Designing a minibinder against a MoaD family protein

The target is a MoaD family protein from Methanomicrobiales, one of a group of small sulfur carriers with a ubiquitin-like fold.

Target sequence: MMITIRAFARFREILGSETTGEVPEGTTLAALIEEIARKNPKMKASLYDDDGTMRRYIILMQNKKRVNHSEVESIILNDGDEIALYPPVAGG

The starting design, a minibinder of 93 residues: SHNYSKRELRAGERIARALIKFAKDPNITPEKAAEILAKRVAKTGIDVNVALELIYIYATKFAKKYLRTKAEYEKANEILGALLELAKAIASQ

Structure prediction before any mutation:
């Protein structure tokens, strides 16, 4: 099935603004994000804290609807889904 | 393309300033702030992704300059998350 990944701000600079790719049927949103991180060390560092948890203010969208981080393991992707990744506002 | 017009730059800057002001304002909820900002994004007539990109750029700059507390940064990020969802939903209408 085909998935579109959109990246914004500093994530765009790392991944490019839009990527379309094929994933196996049954792929979860969590698995997709893990694959992005596995393929790109800069994205891994940007998405996950040192303890392996997703950084609190990473914003995820599925088809323009915000997804809670607690839901990513239970969401099964659909053909044609658009997944958007937004970084947090930098904090001091 | 990362070539922004002066009109786009000014609009993104103004909306980002408002976002940061709302983050410091104890009298507005993140949800209400995001509603106001999303309407402003829509009124610009700018492509929603361009506007949001500029808001990110300026909000990152202004957060470093004007936010001081963990609560302010948390509120700014809460507003940003709600804004992104609302602005994209409006643009898809």
């Amino acid at each position: 099935m085909m998935i579109t990944i959109r990246a914004f701000a500093r994530f765009r600079e790392i991944l490019g603004s839009e990527t379309t790719g094929e994933v196996p049927e049954g792929t979860t949103l969590a698995a997709l994000i893990e694959e992005i991180a596995r393929k790109n060390p800069k994205m891994k560092a940007s998405l996950y804290d040192d303890d392996g948890t997703m950084r609190r203010y990473i914003i995820l969208m599925q088809n323009k609807k915000r997804v809670n981080h607690s839901e990513v393991e239970s969401i099964i992707l659909n053909d044609g889904d658009e997944i958007a990744l937004y970084p947090p506002v930098a904090g001091g | 393309s990362h070539n922004y017009s002066k009109r786009e730059l000014r609009a993104g800057e103004r909306i980002a300033r408002a976002l940061i002001k709302f983050a410091k304002d104890p009298n507005i909820t993140p949800e209400k702030a995001a509603e106001i900002l999303a309407k402003r994004v829509a009124k610009t007539g700018i492509d929603v992704n361009v506007a949001l990109e500029l808001i990110y750029i300026y909000a990152t700059k202004f957060a470093k300059k004007y936010l001081r507390t963990k609560a302010e940064y948390e509120k700014a990020n809460e507003i940003l998350g709600a804004l992104l969802e609302l602005a994209k939903a409006i643009a898809s209408q």

The site on the target combines a largely hydrophobic strand surface (F8, I59, M61 and Y86) with loop residues A9 and Y57 and the tail from P87 to A90. Around these lie several positive side chains, including R12, R56, K64 and R66. All structures and binding effects described here are computed predictions, not experimental findings.

The binder meets this site with helices 3 and 4. On helix 3, E53 pairs with target R12, and Y56 rests against target A9, Y86 and P87. On helix 4, N77 meets the target's tail, L80 and L84 cover target I59, and E74 and E85 reach target R56 and R66, respectively. Each variant is made from, and compared with, the current lead, which at first is the starting design. Substitutions always refer to the binder.

Variant 1. Summed up in a word, the prediction for E53Y and N77F together, written E53->Y/N77->F, is worse. In the current lead, E53 forms a salt bridge with target R12 and a hydrogen bond to the backbone of target A9, while N77 bonds to the backbone of target V89. The variant cannot be placed reliably on the target. Either aromatic ring could disrupt these polar links, and this pair does not separate their effects.

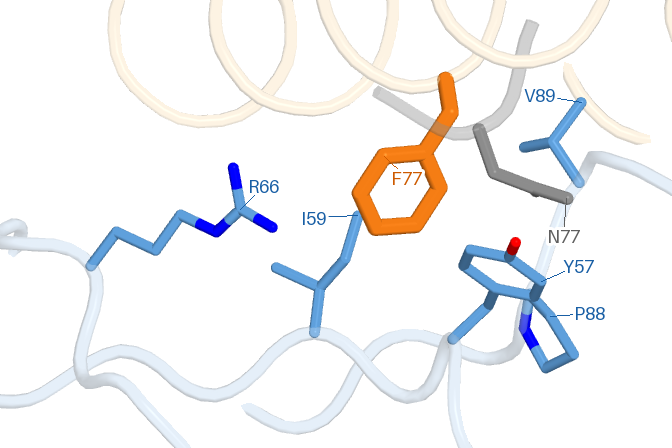
N77->F near target Y57, P88 and V89, with the old side chain in gray, the new one in orange and target residues in blue. Each close-up shows one of several predicted models, with close polar atoms joined by dashes; the text counts only contacts that most of the models share.

Variant 2. The computed binding call for N77->F alone is a loss. Besides bonding to the target backbone, the binder's asparagine fits against target Y57 and P88. No dependable binding geometry emerges with phenylalanine, plausibly because the ring is too large and cannot make that hydrogen bond. This substitution is therefore harmful even with binder E53 intact.

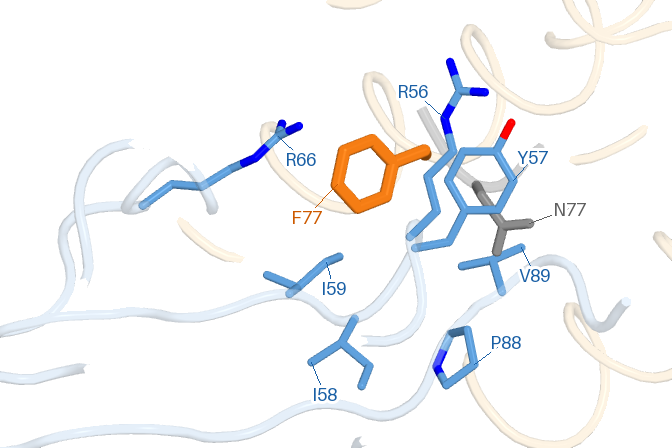
N77->F with target Y57, I59, P88 and V89.

Variant 3. The expected effect of L84->R on affinity is detrimental. The leucine, on helix 4, lies against target I59 and Y86. With arginine, the arrangement of the complex is uncertain, but a long, charged side chain is probably a poor match for this nonpolar patch, where it would have to shed water.

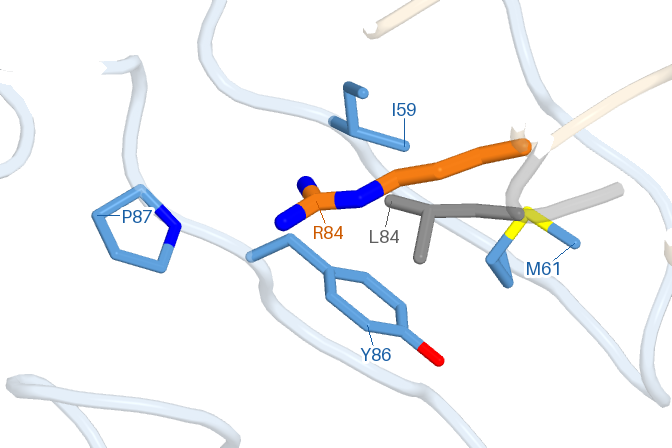
L84->R beside target I59, M61 and Y86.

Variant 4. The predicted outcome of N77->M is a loss of binding to the target. Methionine is more flexible than phenylalanine, yet it too leaves the binder without a convincing placement. Neither side chain can replace the amide's hydrogen bond to target V89, which suggests that the problem goes beyond fitting a ring.

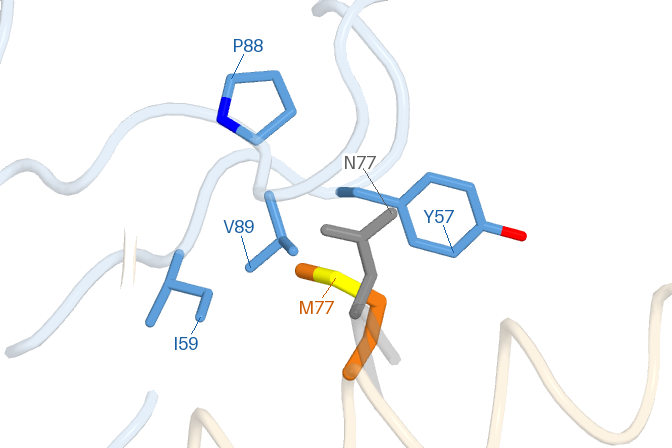
N77->M among target Y57, I59, P88 and V89.

Variant 5. With A63->S, the modelled complex holds about as well as before. Both side chains only graze target V89 and A90 from helix 3, so the added hydroxyl seems to have little to do. Binder L80 loses its contact with target I59 at no evident cost. The current lead keeps alanine.

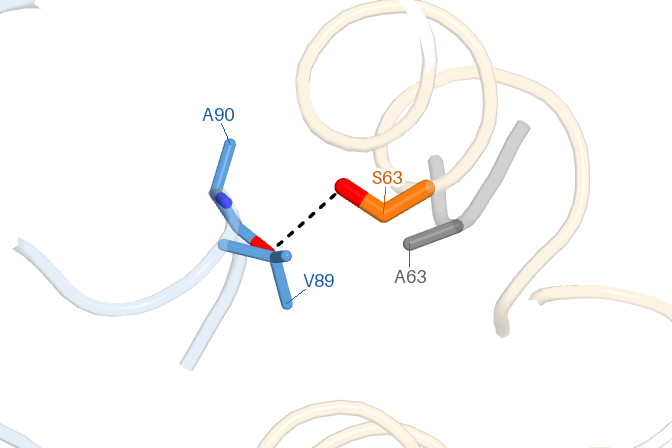
A63->S next to target V89 and A90.

Variant 6. In a word, E85->K is predicted to be worse. The glutamate on helix 4 lies along target R66 and accepts a hydrogen bond from its backbone. Lysine cannot accept that bond and brings positive charge toward an already positive loop. Both may contribute, although the variant yields no trustworthy structure in which to check.

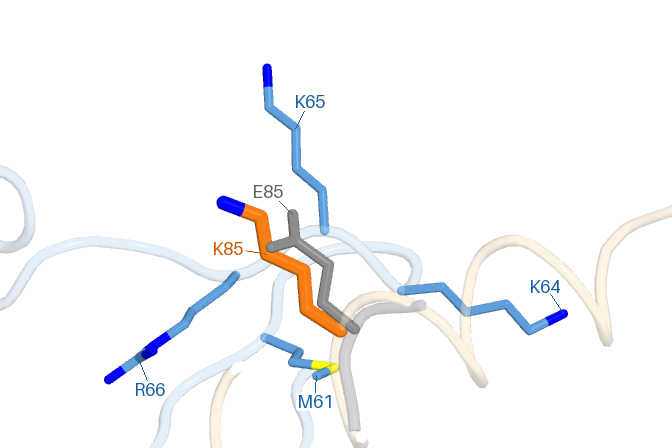
E85->K laid onto the earlier design's pose, with target M61, K64, K65 and R66.

Variant 7. For N77->I/E85->L, the computed call is a loss of binding. Nonpolar side chains replace the groups that bond to the target backbone at V89 and R66, and the binder's position becomes unclear. Added hydrophobic surface apparently does not make up for those bonds, though the cost of each substitution is unknown.

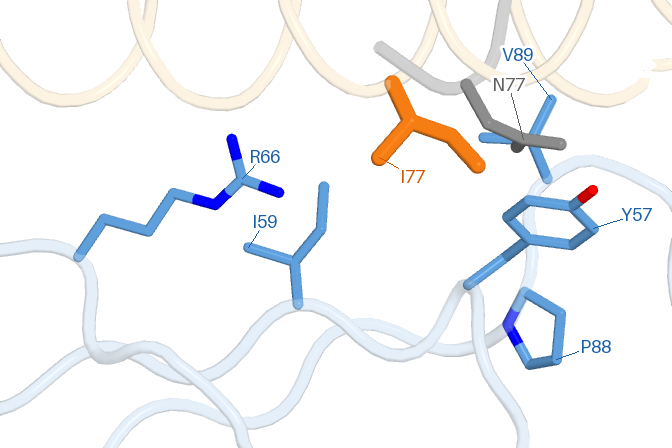
N77->I with target Y57, P88 and V89.

Variant 8. The effect of E78->D/G81->K on affinity is expected to be detrimental. Both helix 4 positions make only light contact in the current lead, E78 with target R66 and G81 with target I59, M61 and R66. The variant has no well-defined bound arrangement. Lysine may crowd the space that glycine leaves open, but the shortened acid could also be responsible.

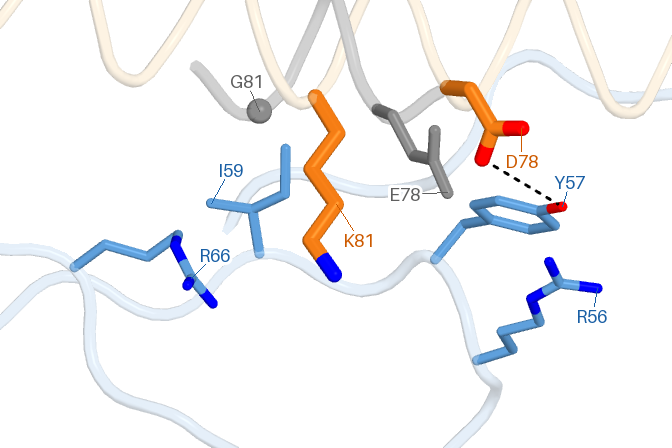
E78->D/G81->K near target R56, Y57, I59 and R66.

Variant 9. The modelled outcome of L84->M is no real change in binding. Methionine keeps leucine's contacts with target I59 and Y86 and also reaches target M61. Set beside the arginine result, this suggests that the position needs nonpolar character, while extra reach earns little. The substitution is not carried forward.

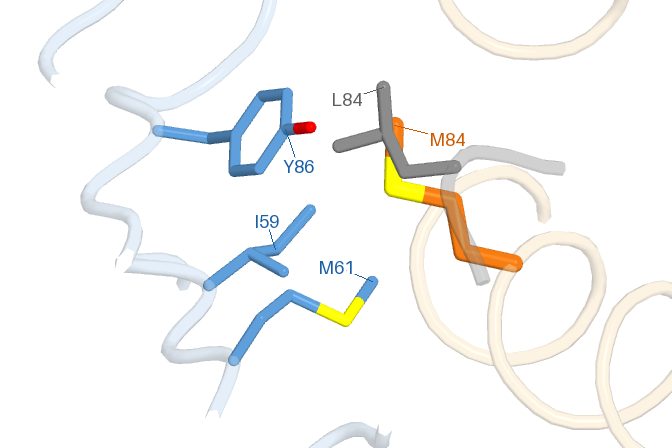
L84->M against target I59, M61 and Y86.

Variant 10. With S1->M/N49->E, the predicted complex stays much as it was. Binder position 1, in a loop, makes no lasting target contact with either residue. On helix 3, N49 skims target R6 and F8, whereas glutamate skims target F8 and Y86 and forms no salt bridge with R6. Neither substitution is kept.

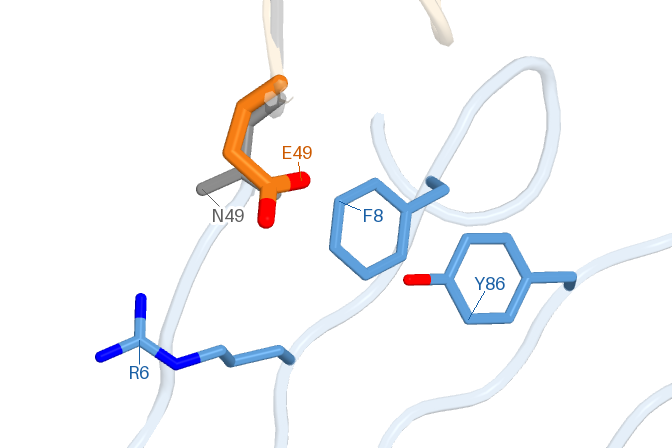
N49->E near target R6, F8 and Y86.

Variant 11. If one word sums up the prediction for E53->D/A82->P, it is better. Aspartate keeps the salt bridge to target R12 but gives up the backbone bond to target A9. Proline, like alanine, only brushes target R66, while binder E78 now settles against target Y57. Proline restricts the backbone and might adjust how helix 4 sits, but neither substitution can be credited alone. Both pass into the new current lead.

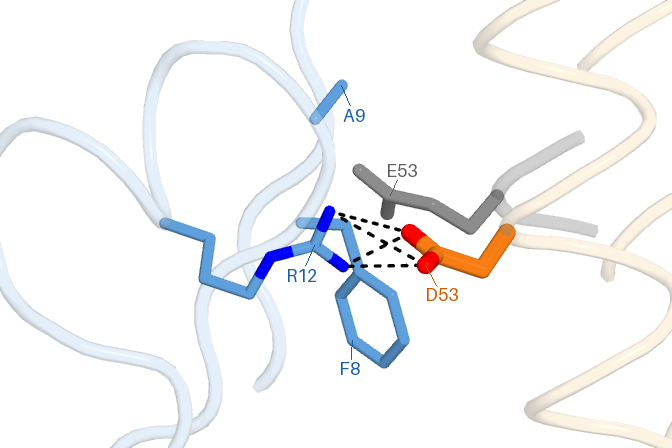
E53->D with target F8, A9 and R12.

Variant 12. The computed binding call for Y4->R is no change. The tyrosine, in a binder loop, has only glancing contact with target R12, and arginine puts a like charge close to it. Elsewhere, binder D53 gains a bond to the backbone of target A9, and binder Y73 meets target G91. These effects may offset one another or simply be small. Tyrosine stays.

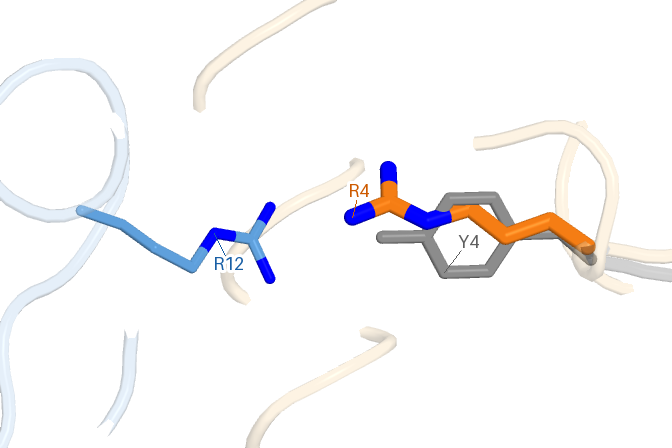
Y4->R beside target R12.

Variant 13. The expected effect of P82->L on affinity is strongly detrimental. Both residues make only marginal contact with target R66, so direct contacts do not explain the result. Elsewhere, binder E78, L80 and K88 lose their packing against target Y57, V89 and M61, respectively, and binder K70 approaches the like-charged target R56. A salt bridge from binder E74 to target R56 and a contact from binder Y73 to target G91 do not compensate. Proline, which is retained, may act through the shape of helix 4.

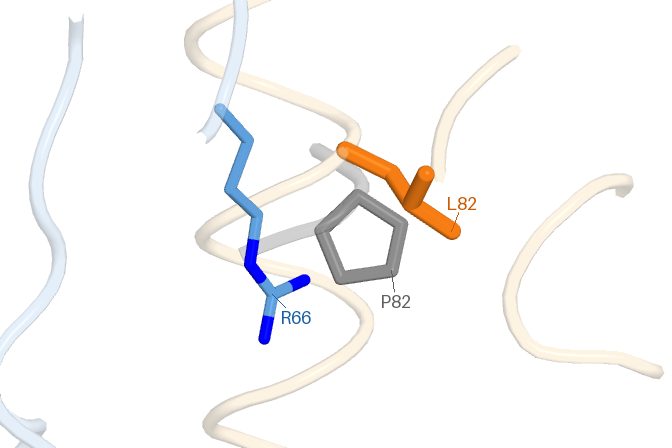
P82->L beside target R66.

Variant 14. The predicted outcome of E85->Y is a large loss of binding. Tyrosine gives up both the backbone hydrogen bond and the packing at target R66, making only faint contact with target M61, K64 and K65. Together with the lysine result, this points to a need for an acidic hydrogen bond acceptor facing this basic loop.

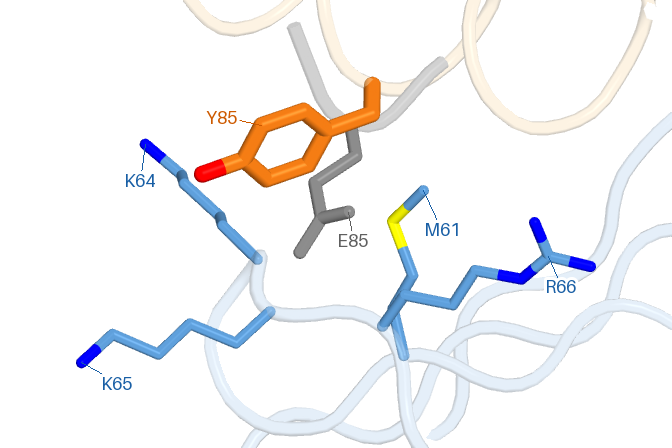
E85->Y with target M61, K64, K65 and R66.

Variant 15. After N49->H, the modelled complex is about as stable as before. Histidine sits loosely by target R6 and F8, just as asparagine does, and a salt bridge from binder E74 to target R56 appears without a clear benefit. Binder position 49 seems tolerant, and the current lead is unchanged.

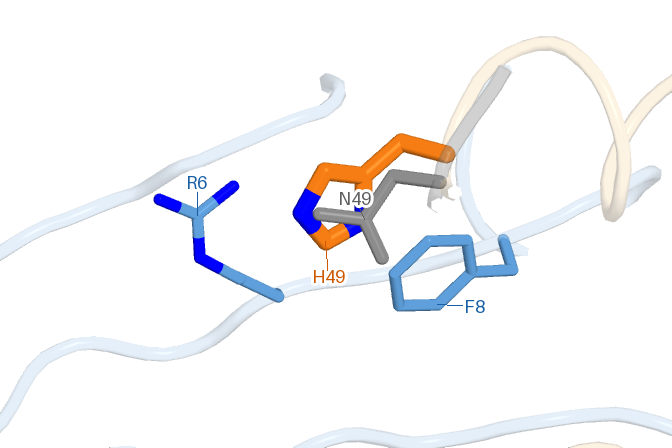
N49->H near target R6 and F8.

Variant 16. The one-word prediction for L84->V is better. By now the leucine contacts target I59, M61 and Y86, and valine keeps those partners. Binder D53 gains the backbone bond to target A9, and binder S92 comes to rest on target K64. A shorter nonpolar side chain may let the binder sit more snugly than leucine or methionine allows. This variant becomes the current lead.

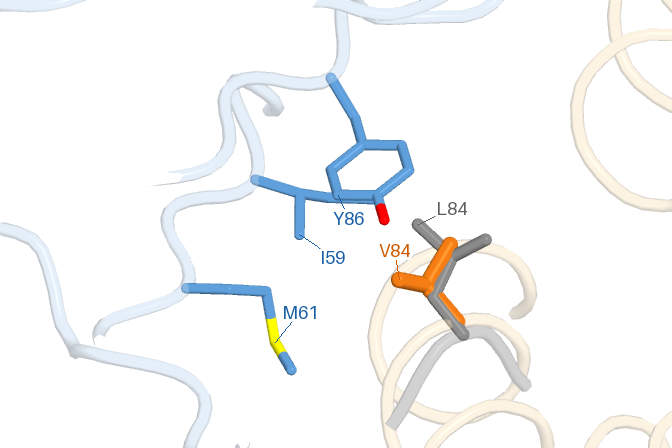
L84->V against target I59, M61 and Y86.

Variant 17. The computed binding call for H2->Y/G81->W is a heavy loss. Binder H2, in a loop, hydrogen bonds to target R12, while tyrosine finds no stable partner, although binder Y4 picks up a bond to that arginine. Tryptophan presses against target Y57, I59 and R66, but binder Y56 loses its backbone bond to target P87 and binder E85 its packing on target R66. The bulky ring may wedge the surfaces apart, though its effect is not isolated.

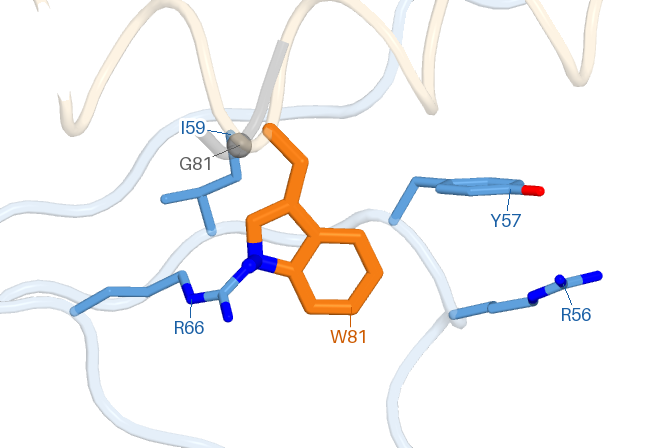
G81->W among target R56, Y57, I59 and R66.

Variant 18. The expected effect of Y56->I on affinity is strongly beneficial. Isoleucine keeps the contacts with target A9, Y86 and P87 but has no hydroxyl to bond to the P87 backbone. Binder I57 and T60 now meet target A9 and A90, respectively, and binder E74 pairs with target R56, while binder L80 leaves target V89. The smaller side chain probably lets more of helix 3 reach the target, outweighing the lost bond. The substitution is kept.

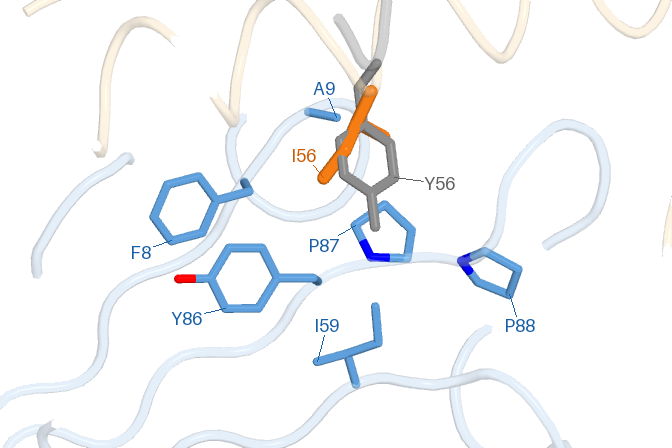
Y56->I with target A9, Y86 and P87.

The best design overall is variant 18, which carries E53->D/Y56->I/A82->P/L84->V and is predicted to bind far better than the start, with a confidently modelled interface.

Final sequence: SHNYSKRELRAGERIARALIKFAKDPNITPEKAAEILAKRVAKTGIDVNVALDLIIIYATKFAKKYLRTKAEYEKANEILGPLVELAKAIASQ

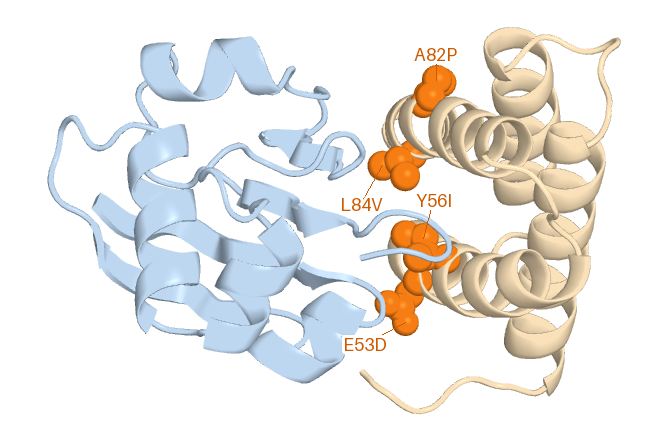
The whole final complex, with the target in pale blue, the binder in pale orange and the side chains that differ from the start as orange spheres.

Against this target, the predictions favor compact nonpolar side chains at the center of the interface: binder I56 against target A9, Y86 and P87, and binder V84 against target I59, M61 and Y86. Binder L52, I57 and L80 extend this surface, though they are never varied.

Around that center, the predictions favor polar groups that meet the target's backbone and charges. Binder N77 supplies an amide for target V89, binder E85 an acid for the backbone of target R66, and binder D53 an acid for target R12 and A9. Proline is preferred over leucine at binder position 82, although its advantage over alanine cannot be separated from that of D53.

The substitutions to avoid, by these predictions, are hydrophobic replacements for binder N77, arginine at binder position 84, and lysine or tyrosine in place of binder E85. Binder G81 is probably best left small, though larger residues appear there only alongside other substitutions. The changes tried at binder positions 1, 4, 49 and 63 make little predicted difference.